Q: The target is cellular retinoic acid-binding protein 1: MPADYNGRWEMVSNENFEDVMKALDIDFATRKIASHLHQTKVIVQNGDKFETNTLSTFRNYEVNFTVGEEFEEHTKGLDNRKVKTLVTWDGDKLVCVQKGEKENRGWKHWIEGDLLHLVRESVTQRCKGFYIFARKQDVSVQPQLHSCISSC

The starting design is a 73-residue minibinder: PRLTGRQLVREMALVVLEVAPEYLERVMAMANAAEGKSDREQRRAARRIYRLMPRRVQRRYRRELRRAARRDQ

A model of the two together, with the target as the first chain:
Amino acid sequence: MPADYNGRWEMVSNENFEDVMKALDIDFATRKIASHLHQTKVIVQNGDKFETNTLSTFRNYEVNFTVGEEFEEHTKGLDNRKVKTLVTWDGDKLVCVQKGEKENRGWKHWIEGDLLHLVRESVTQRCKGFYIFARKQDVSVQPQLHSCISSC
Amino acid sequence: PRLTGRQLVREMALVVLEVAPEYLERVMAMANAAEGKSDREQRRAARRIYRLMPRRVQRRYRRELRRAARRDQ
């Protein structure tokens, strides 16, 4: 069974985020704001189908995908590009390739206990950003499970 | 200790986001125009932005700058 990505995940650390943003030609003001803001990632997973939302006081970013199905992604509010995005499983890790103008663009997610890891890559191997999010229990993320249990 | 021009511009953008988001696009454009400029020029940009902001932004900005200066001591 793949790892369970469902939940509300609160950012607890990030490294080299600004360098990755700069490699994607994200403007100075956006880079400075985004590097200092708390982010929350909300993931709803049903098998291979994912609904993901990255939330902050600055901008929200939604991306939904099915593992194995390539789709066109518009990185609105980030670098504002159209890319061909494919997410695949590598064991219980999610591996994403984003094909477009920038080479070697993508990300990886994996879980270690209550920590969600994210690596973002762009242009070169040196442009890697690392994020760690901690799981937070939220009834709104899994209301159907609570409903089934409590109906007895 | 004295905050850098980059820190001054950053604090302005964060304050504007929270207090007066209607000005955020203009402030971001002014901050972007200062990118890559000297520390002196970035300080000048921060002062220019400050003068254009409403009093609620100016008051909050001054408070945040005092807090930031204490953290750097």

Where do they meet?

A: The structures and the effects on binding all come from computer predictions, not measurements. The target offers a helical stretch, with hydrophobic F28, A29 and I33 among T30, R31, K32 and H36, plus loop residues D27, L37, T57, F58 and R59. The binder covers it mainly with helices 1 and 2. Each trial mutates the best design so far, called the template.

Q: What does R10→K/M28→R do?

A: Predicted affinity is lower. In the template, R10 on helix 1 lies against target K32 and hydrogen-bonds to H36, while M28 on helix 2 nestles among target A29, T30, I33 and F58. The variant has no reliable placement. Burying a charge at position 28 is a plausible cost, though the two mutations aren't separated.

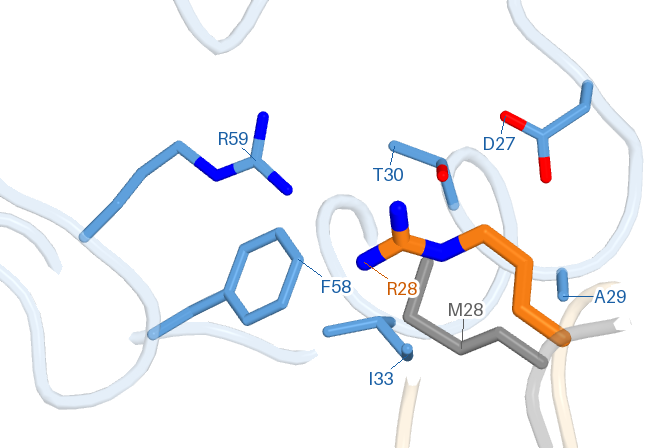
M28→R near target A29, T30, I33 and F58, with the old side chain gray, the new one orange and target residues blue. These views use one predicted model apiece and draw its polar contacts as dashes; the discussion ignores those that don't recur across predictions.

Q: And R10→Q/L14→S?

A: It underperforms in silico. Binder L14, a helical turn from R10, normally rests on target I33 and H36. Serine probably covers less of that surface, and glutamine may not replace arginine's hydrogen bond, but the new contacts are uncertain.

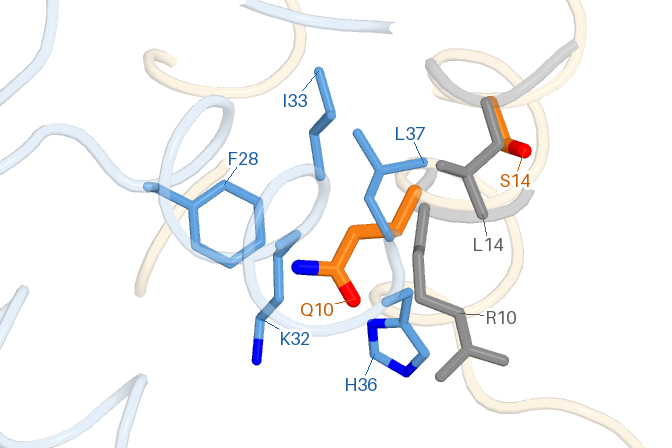
R10→Q/L14→S overlaid on the template's pose, by target K32, I33 and H36.

Q: How does R6→M/L24→I fare?

A: Its predicted affinity is lower. R6 on helix 1 sits near the like charge of target K32, and L24 on helix 2 touches target F58. Removing a repulsion looks harmless, so perhaps isoleucine's branching fits poorly. Without a dependable pose, the contacts don't settle it.

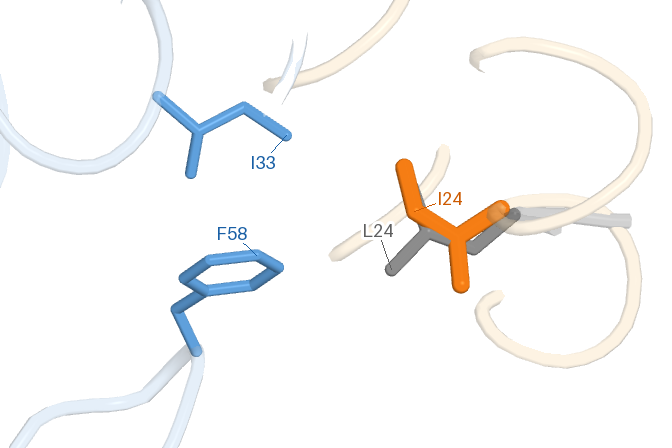
L24→I superimposed on the template's pose, beside target I33 and F58.

Q: What about A13→F/M28→I?

A: The pair underperforms in silico. A13 on helix 1 faces target I33, which binder M28 also touches. Both replacements are hydrophobic, yet how the variant docks is unclear. Shape may be the trouble: phenylalanine could crowd the site, or isoleucine could lack methionine's reach.

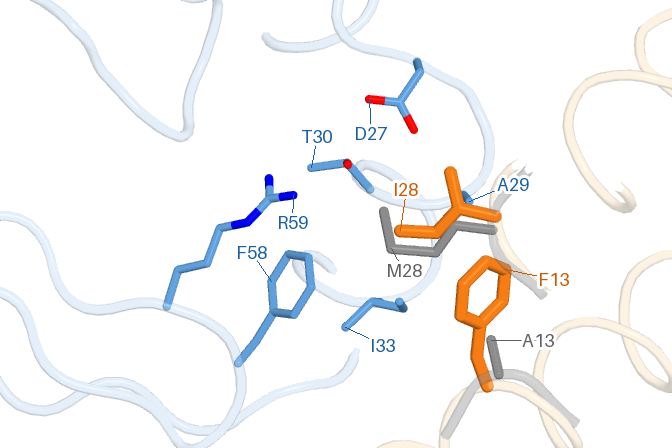
A13→F/M28→I set on the template's pose, near target A29, T30, I33 and F58.

Q: What happens with L24→F/N32→H?

A: Predicted affinity is lower. N32 on helix 2 hydrogen-bonds to target D27 and the backbone of F28 and A29, a job suited to a small amide at the start of a target helix. Histidine may miss that geometry, and a ring at position 24 may crowd target F58. No trustworthy pose distinguishes these ideas.

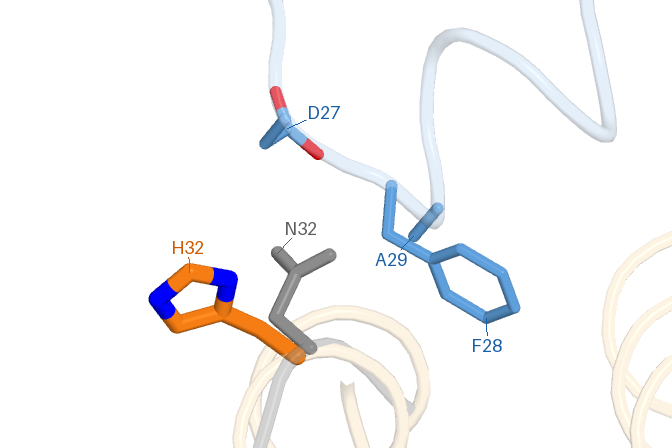
N32→H overlaid on the template's pose, by target D27, F28 and A29.

Q: And M28→K/N32→A?

A: It underperforms by a wide margin in silico. Its position on the target is unresolved, but alanine cannot make N32's side-chain hydrogen bonds, and lysine brings charge to M28's largely nonpolar niche. Helix 2 probably loses two anchors together.

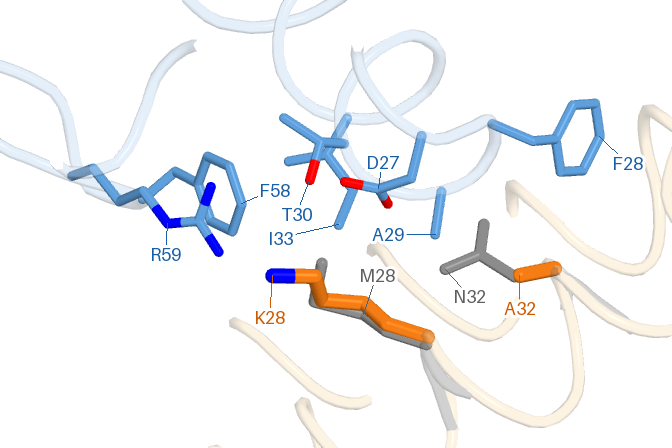
M28→K/N32→A on the template's pose, with target D27, F28, A29, I33 and F58.

Q: What comes of L17→H/N32→H?

A: Much lower predicted affinity. L17 on helix 1 ordinarily meets target L37, T57 and F58; where the histidines settle is uncertain. N32→H also appears in the milder loss with L24→F, suggesting that L17→H is the more costly partner for it.

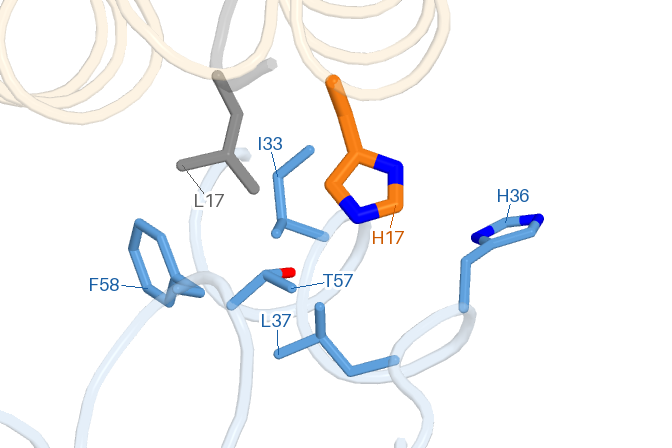
L17→H among target L37, T57 and F58.

Q: How about E11→I/A13→L?

A: Predicted affinity is much higher, and this becomes the template. Both sit on helix 1. Where alanine touches only target I33, leucine spans A29 and I33. Position 11 makes no lasting target contact before or after, so fuller hydrophobic packing at 13 is the likelier cause, though an indirect contribution from I11 remains possible.

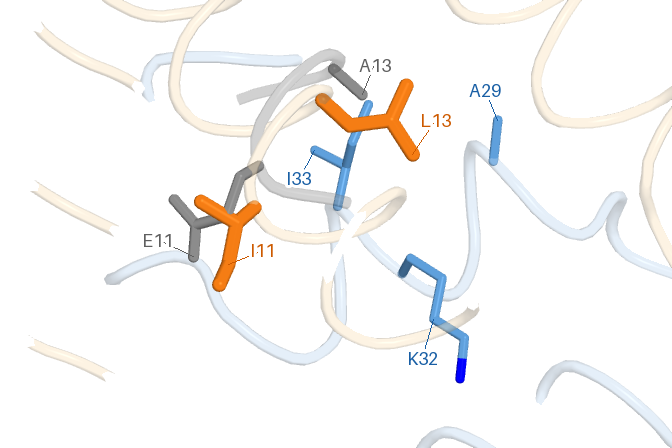
E11→I/A13→L with target A29, K32 and I33.

Q: On that template, what does R6→E/L17→K do?

A: Predicted affinity is about the same, so neither mutation is kept. Position 6 still leans on target F28 and sheds the like-charge pairing with K32. L17 here touches target L37 and F58; lysine keeps F58, trades L37 for I33 and hydrogen-bonds to T57. Its long hydrocarbon stem may stand in for leucine, or the two mutations may offset each other.

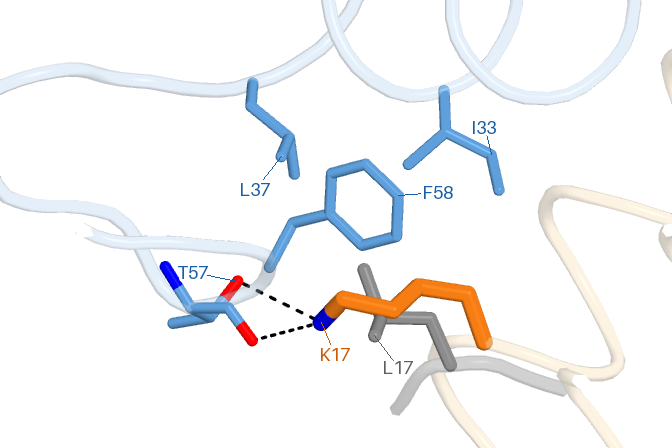
L17→K beside target I33, L37, T57 and F58.

Q: And L14→Q/L17→S?

A: This variant underperforms in silico. The template's L14 lies against target H36 and L37, whereas glutamine only grazes H36. Serine gives up L17's packing on target L37 and F58 for faint contact with I33 and T57. Thinner hydrophobic coverage probably explains the loss.

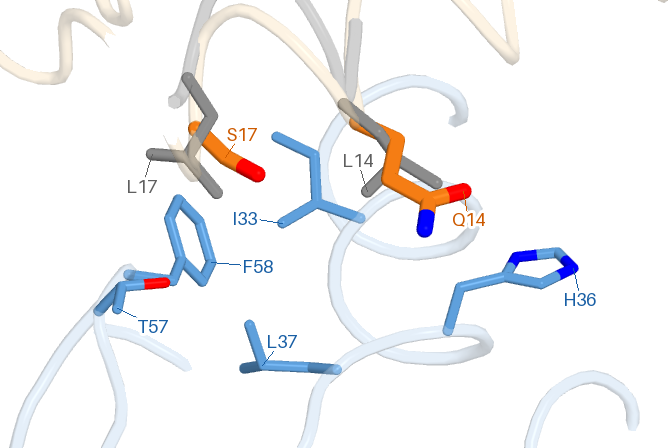
L14→Q/L17→S near target I33, H36, L37, T57 and F58.

Q: What is the result of L13→K/A31→L?

A: Predicted affinity is far lower. Lysine introduces charge where L13 covers target A29 and I33, while leucine adds bulk where A31 on helix 2 sits against target F28. Either could disrupt the fit, and no convincing arrangement of the complex emerges.

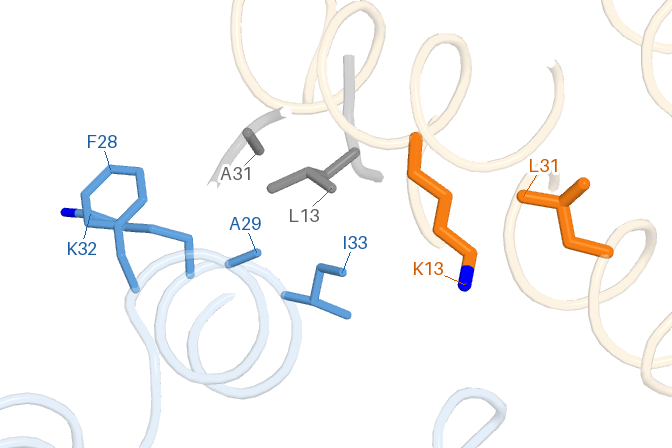
L13→K/A31→L with target F28, A29 and I33.

Q: What about R10→T/D72→Q?

A: It outperforms the template in silico, and both mutations carry forward. Threonine keeps arginine's contact with target K32 but loses H36. Removing a positive charge beside that lysine may be worth more than the lost packing. Position 72, on helix 4, has no consistent target contact in either form, though its effect isn't isolated.

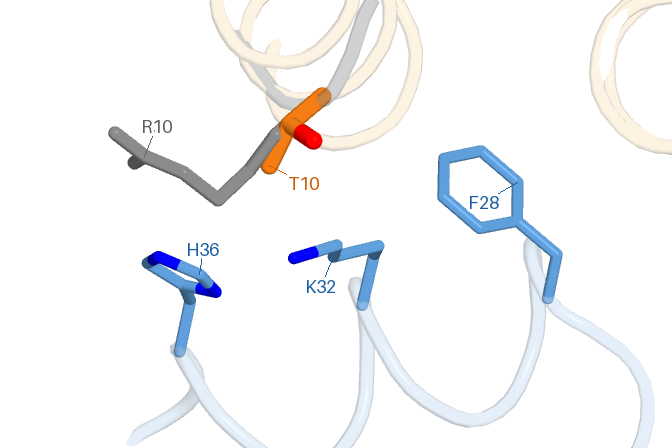
R10→T near target F28, K32 and H36.

Q: How does T10→D/L17→N compare?

A: Predicted affinity is lower. Aspartate stays against target K32 and adds a salt bridge, while position 17 moves from target F58 to I33. Elsewhere, binder L13 gains target K32 and binder L24 gains target I33, but binder A31 leaves target F28. The interface seems to shift, and the new ion pair apparently can't repay the lost packing on aromatic rings.

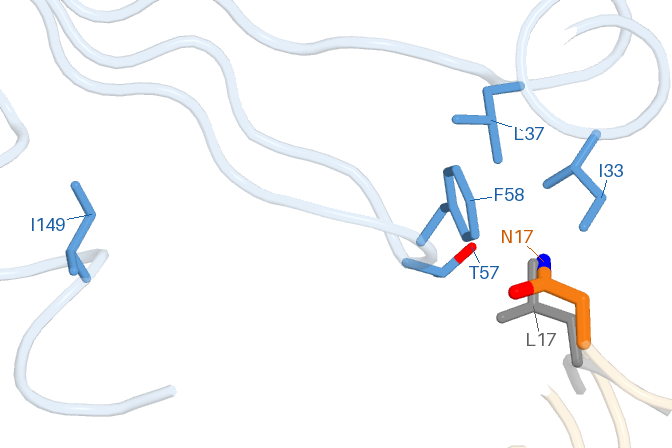
L17→N among target I33, L37, T57 and F58.

Q: And L24→D/E35→M?

A: It underperforms heavily in silico. E35, in a binder loop, rests on target F28 and forms a salt bridge with R31, which methionine cannot make. Aspartate puts a charge where L24 meets target F58. Both look costly, but the variant's pose is too uncertain to say more.

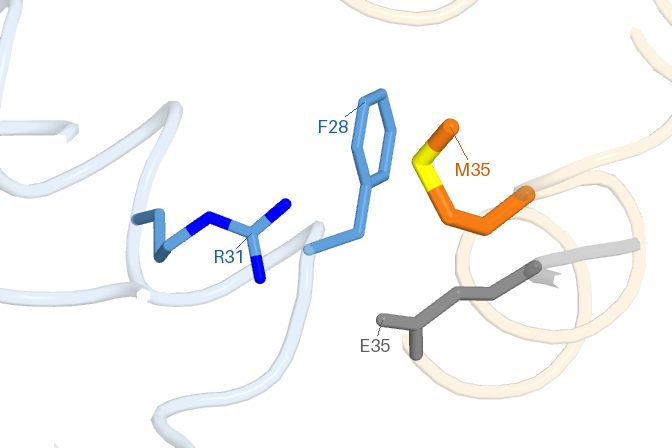
E35→M beside target F28 and R31.

Q: What does L13→G/L17→F give?

A: Far lower predicted affinity. Phenylalanine extends position 17's contacts from target F58 to I33, L37, T57 and L145 as well. Glycine, however, loses L13's hold on target A29 and I33 and may loosen helix 1. Broader contact at 17 seemingly cannot replace that, though the ring could carry its own cost.

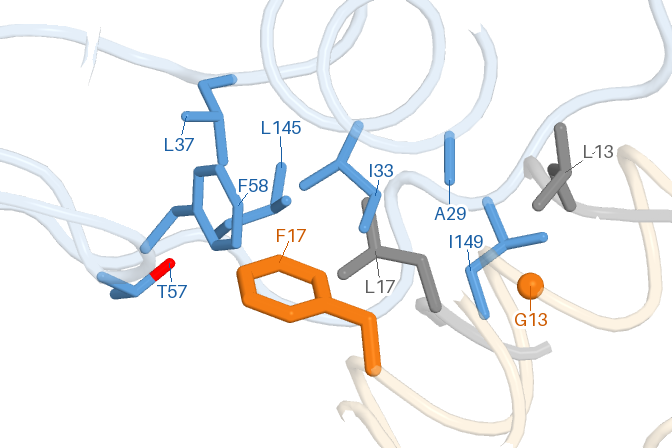
L13→G/L17→F with target A29, I33, L37, T57, F58 and L145.

Q: And T10→V/N32→E?

A: The variant underperforms sharply in silico. Valine touches target K32 as threonine does. Glutamate keeps the hydrogen bonds to the target's F28 and A29 backbone, but faces D27 with a like charge instead of a hydrogen bond. Binder L13 also loses target I33, binder A31 loses target F28, and the salt bridge from E35 to target R31 breaks. Repulsion from D27 plausibly displaces the binder.

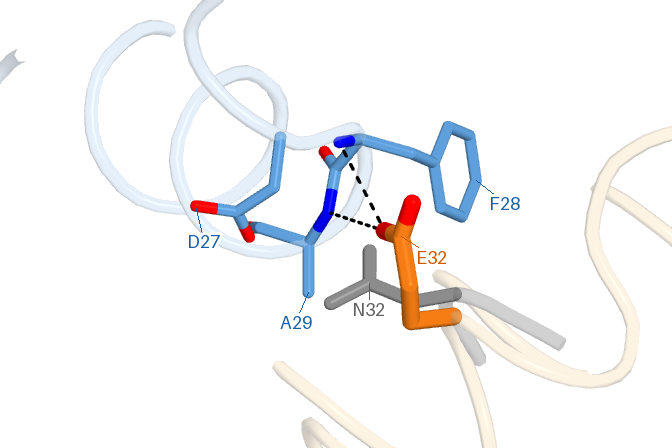
N32→E near target D27, F28 and A29.

Q: Which design is best overall?

A: The one carrying R10→T/E11→I/A13→L/D72→Q, with a confidently modelled interface and much higher predicted affinity than the start: PRLTGRQLVTIMLLVVLEVAPEYLERVMAMANAAEGKSDREQRRAARRIYRLMPRRVQRRYRRELRRAARRQQ

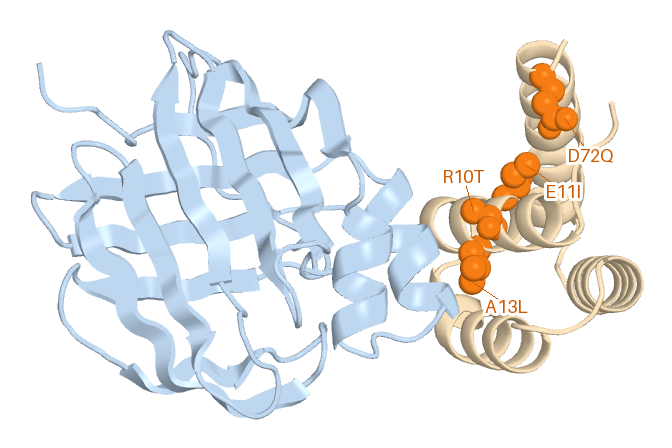
The final complex, with the target pale blue, the binder pale orange and the side chains of R10→T/E11→I/A13→L/D72→Q as orange spheres.

Q: What does this target want from a binder?

A: The mutations come in pairs, so preferences at single positions are inferences. The predictions favor a hydrophobic center, with leucine at 13 and methionine at 28 over target A29 and I33. Around it, binder L14 covers target H36, binder L17 and L24 meet target F58, and a small A31 fits against target F28. Position 17 may also accept lysine's long chain.

At the polar edge, they favor asparagine at 32 for target D27 and the neighboring backbone, glutamate at 35 for target R31, and neutral threonine at 10 beside target K32.

They disfavor charge at 13, 24 or 28, glycine at 13, short polar replacements for the leucines at 14 and 17, and swapping N32 for alanine, histidine or an acid. An added salt bridge or extra contacts bring no predicted gain when established hydrophobic packing is lost alongside them.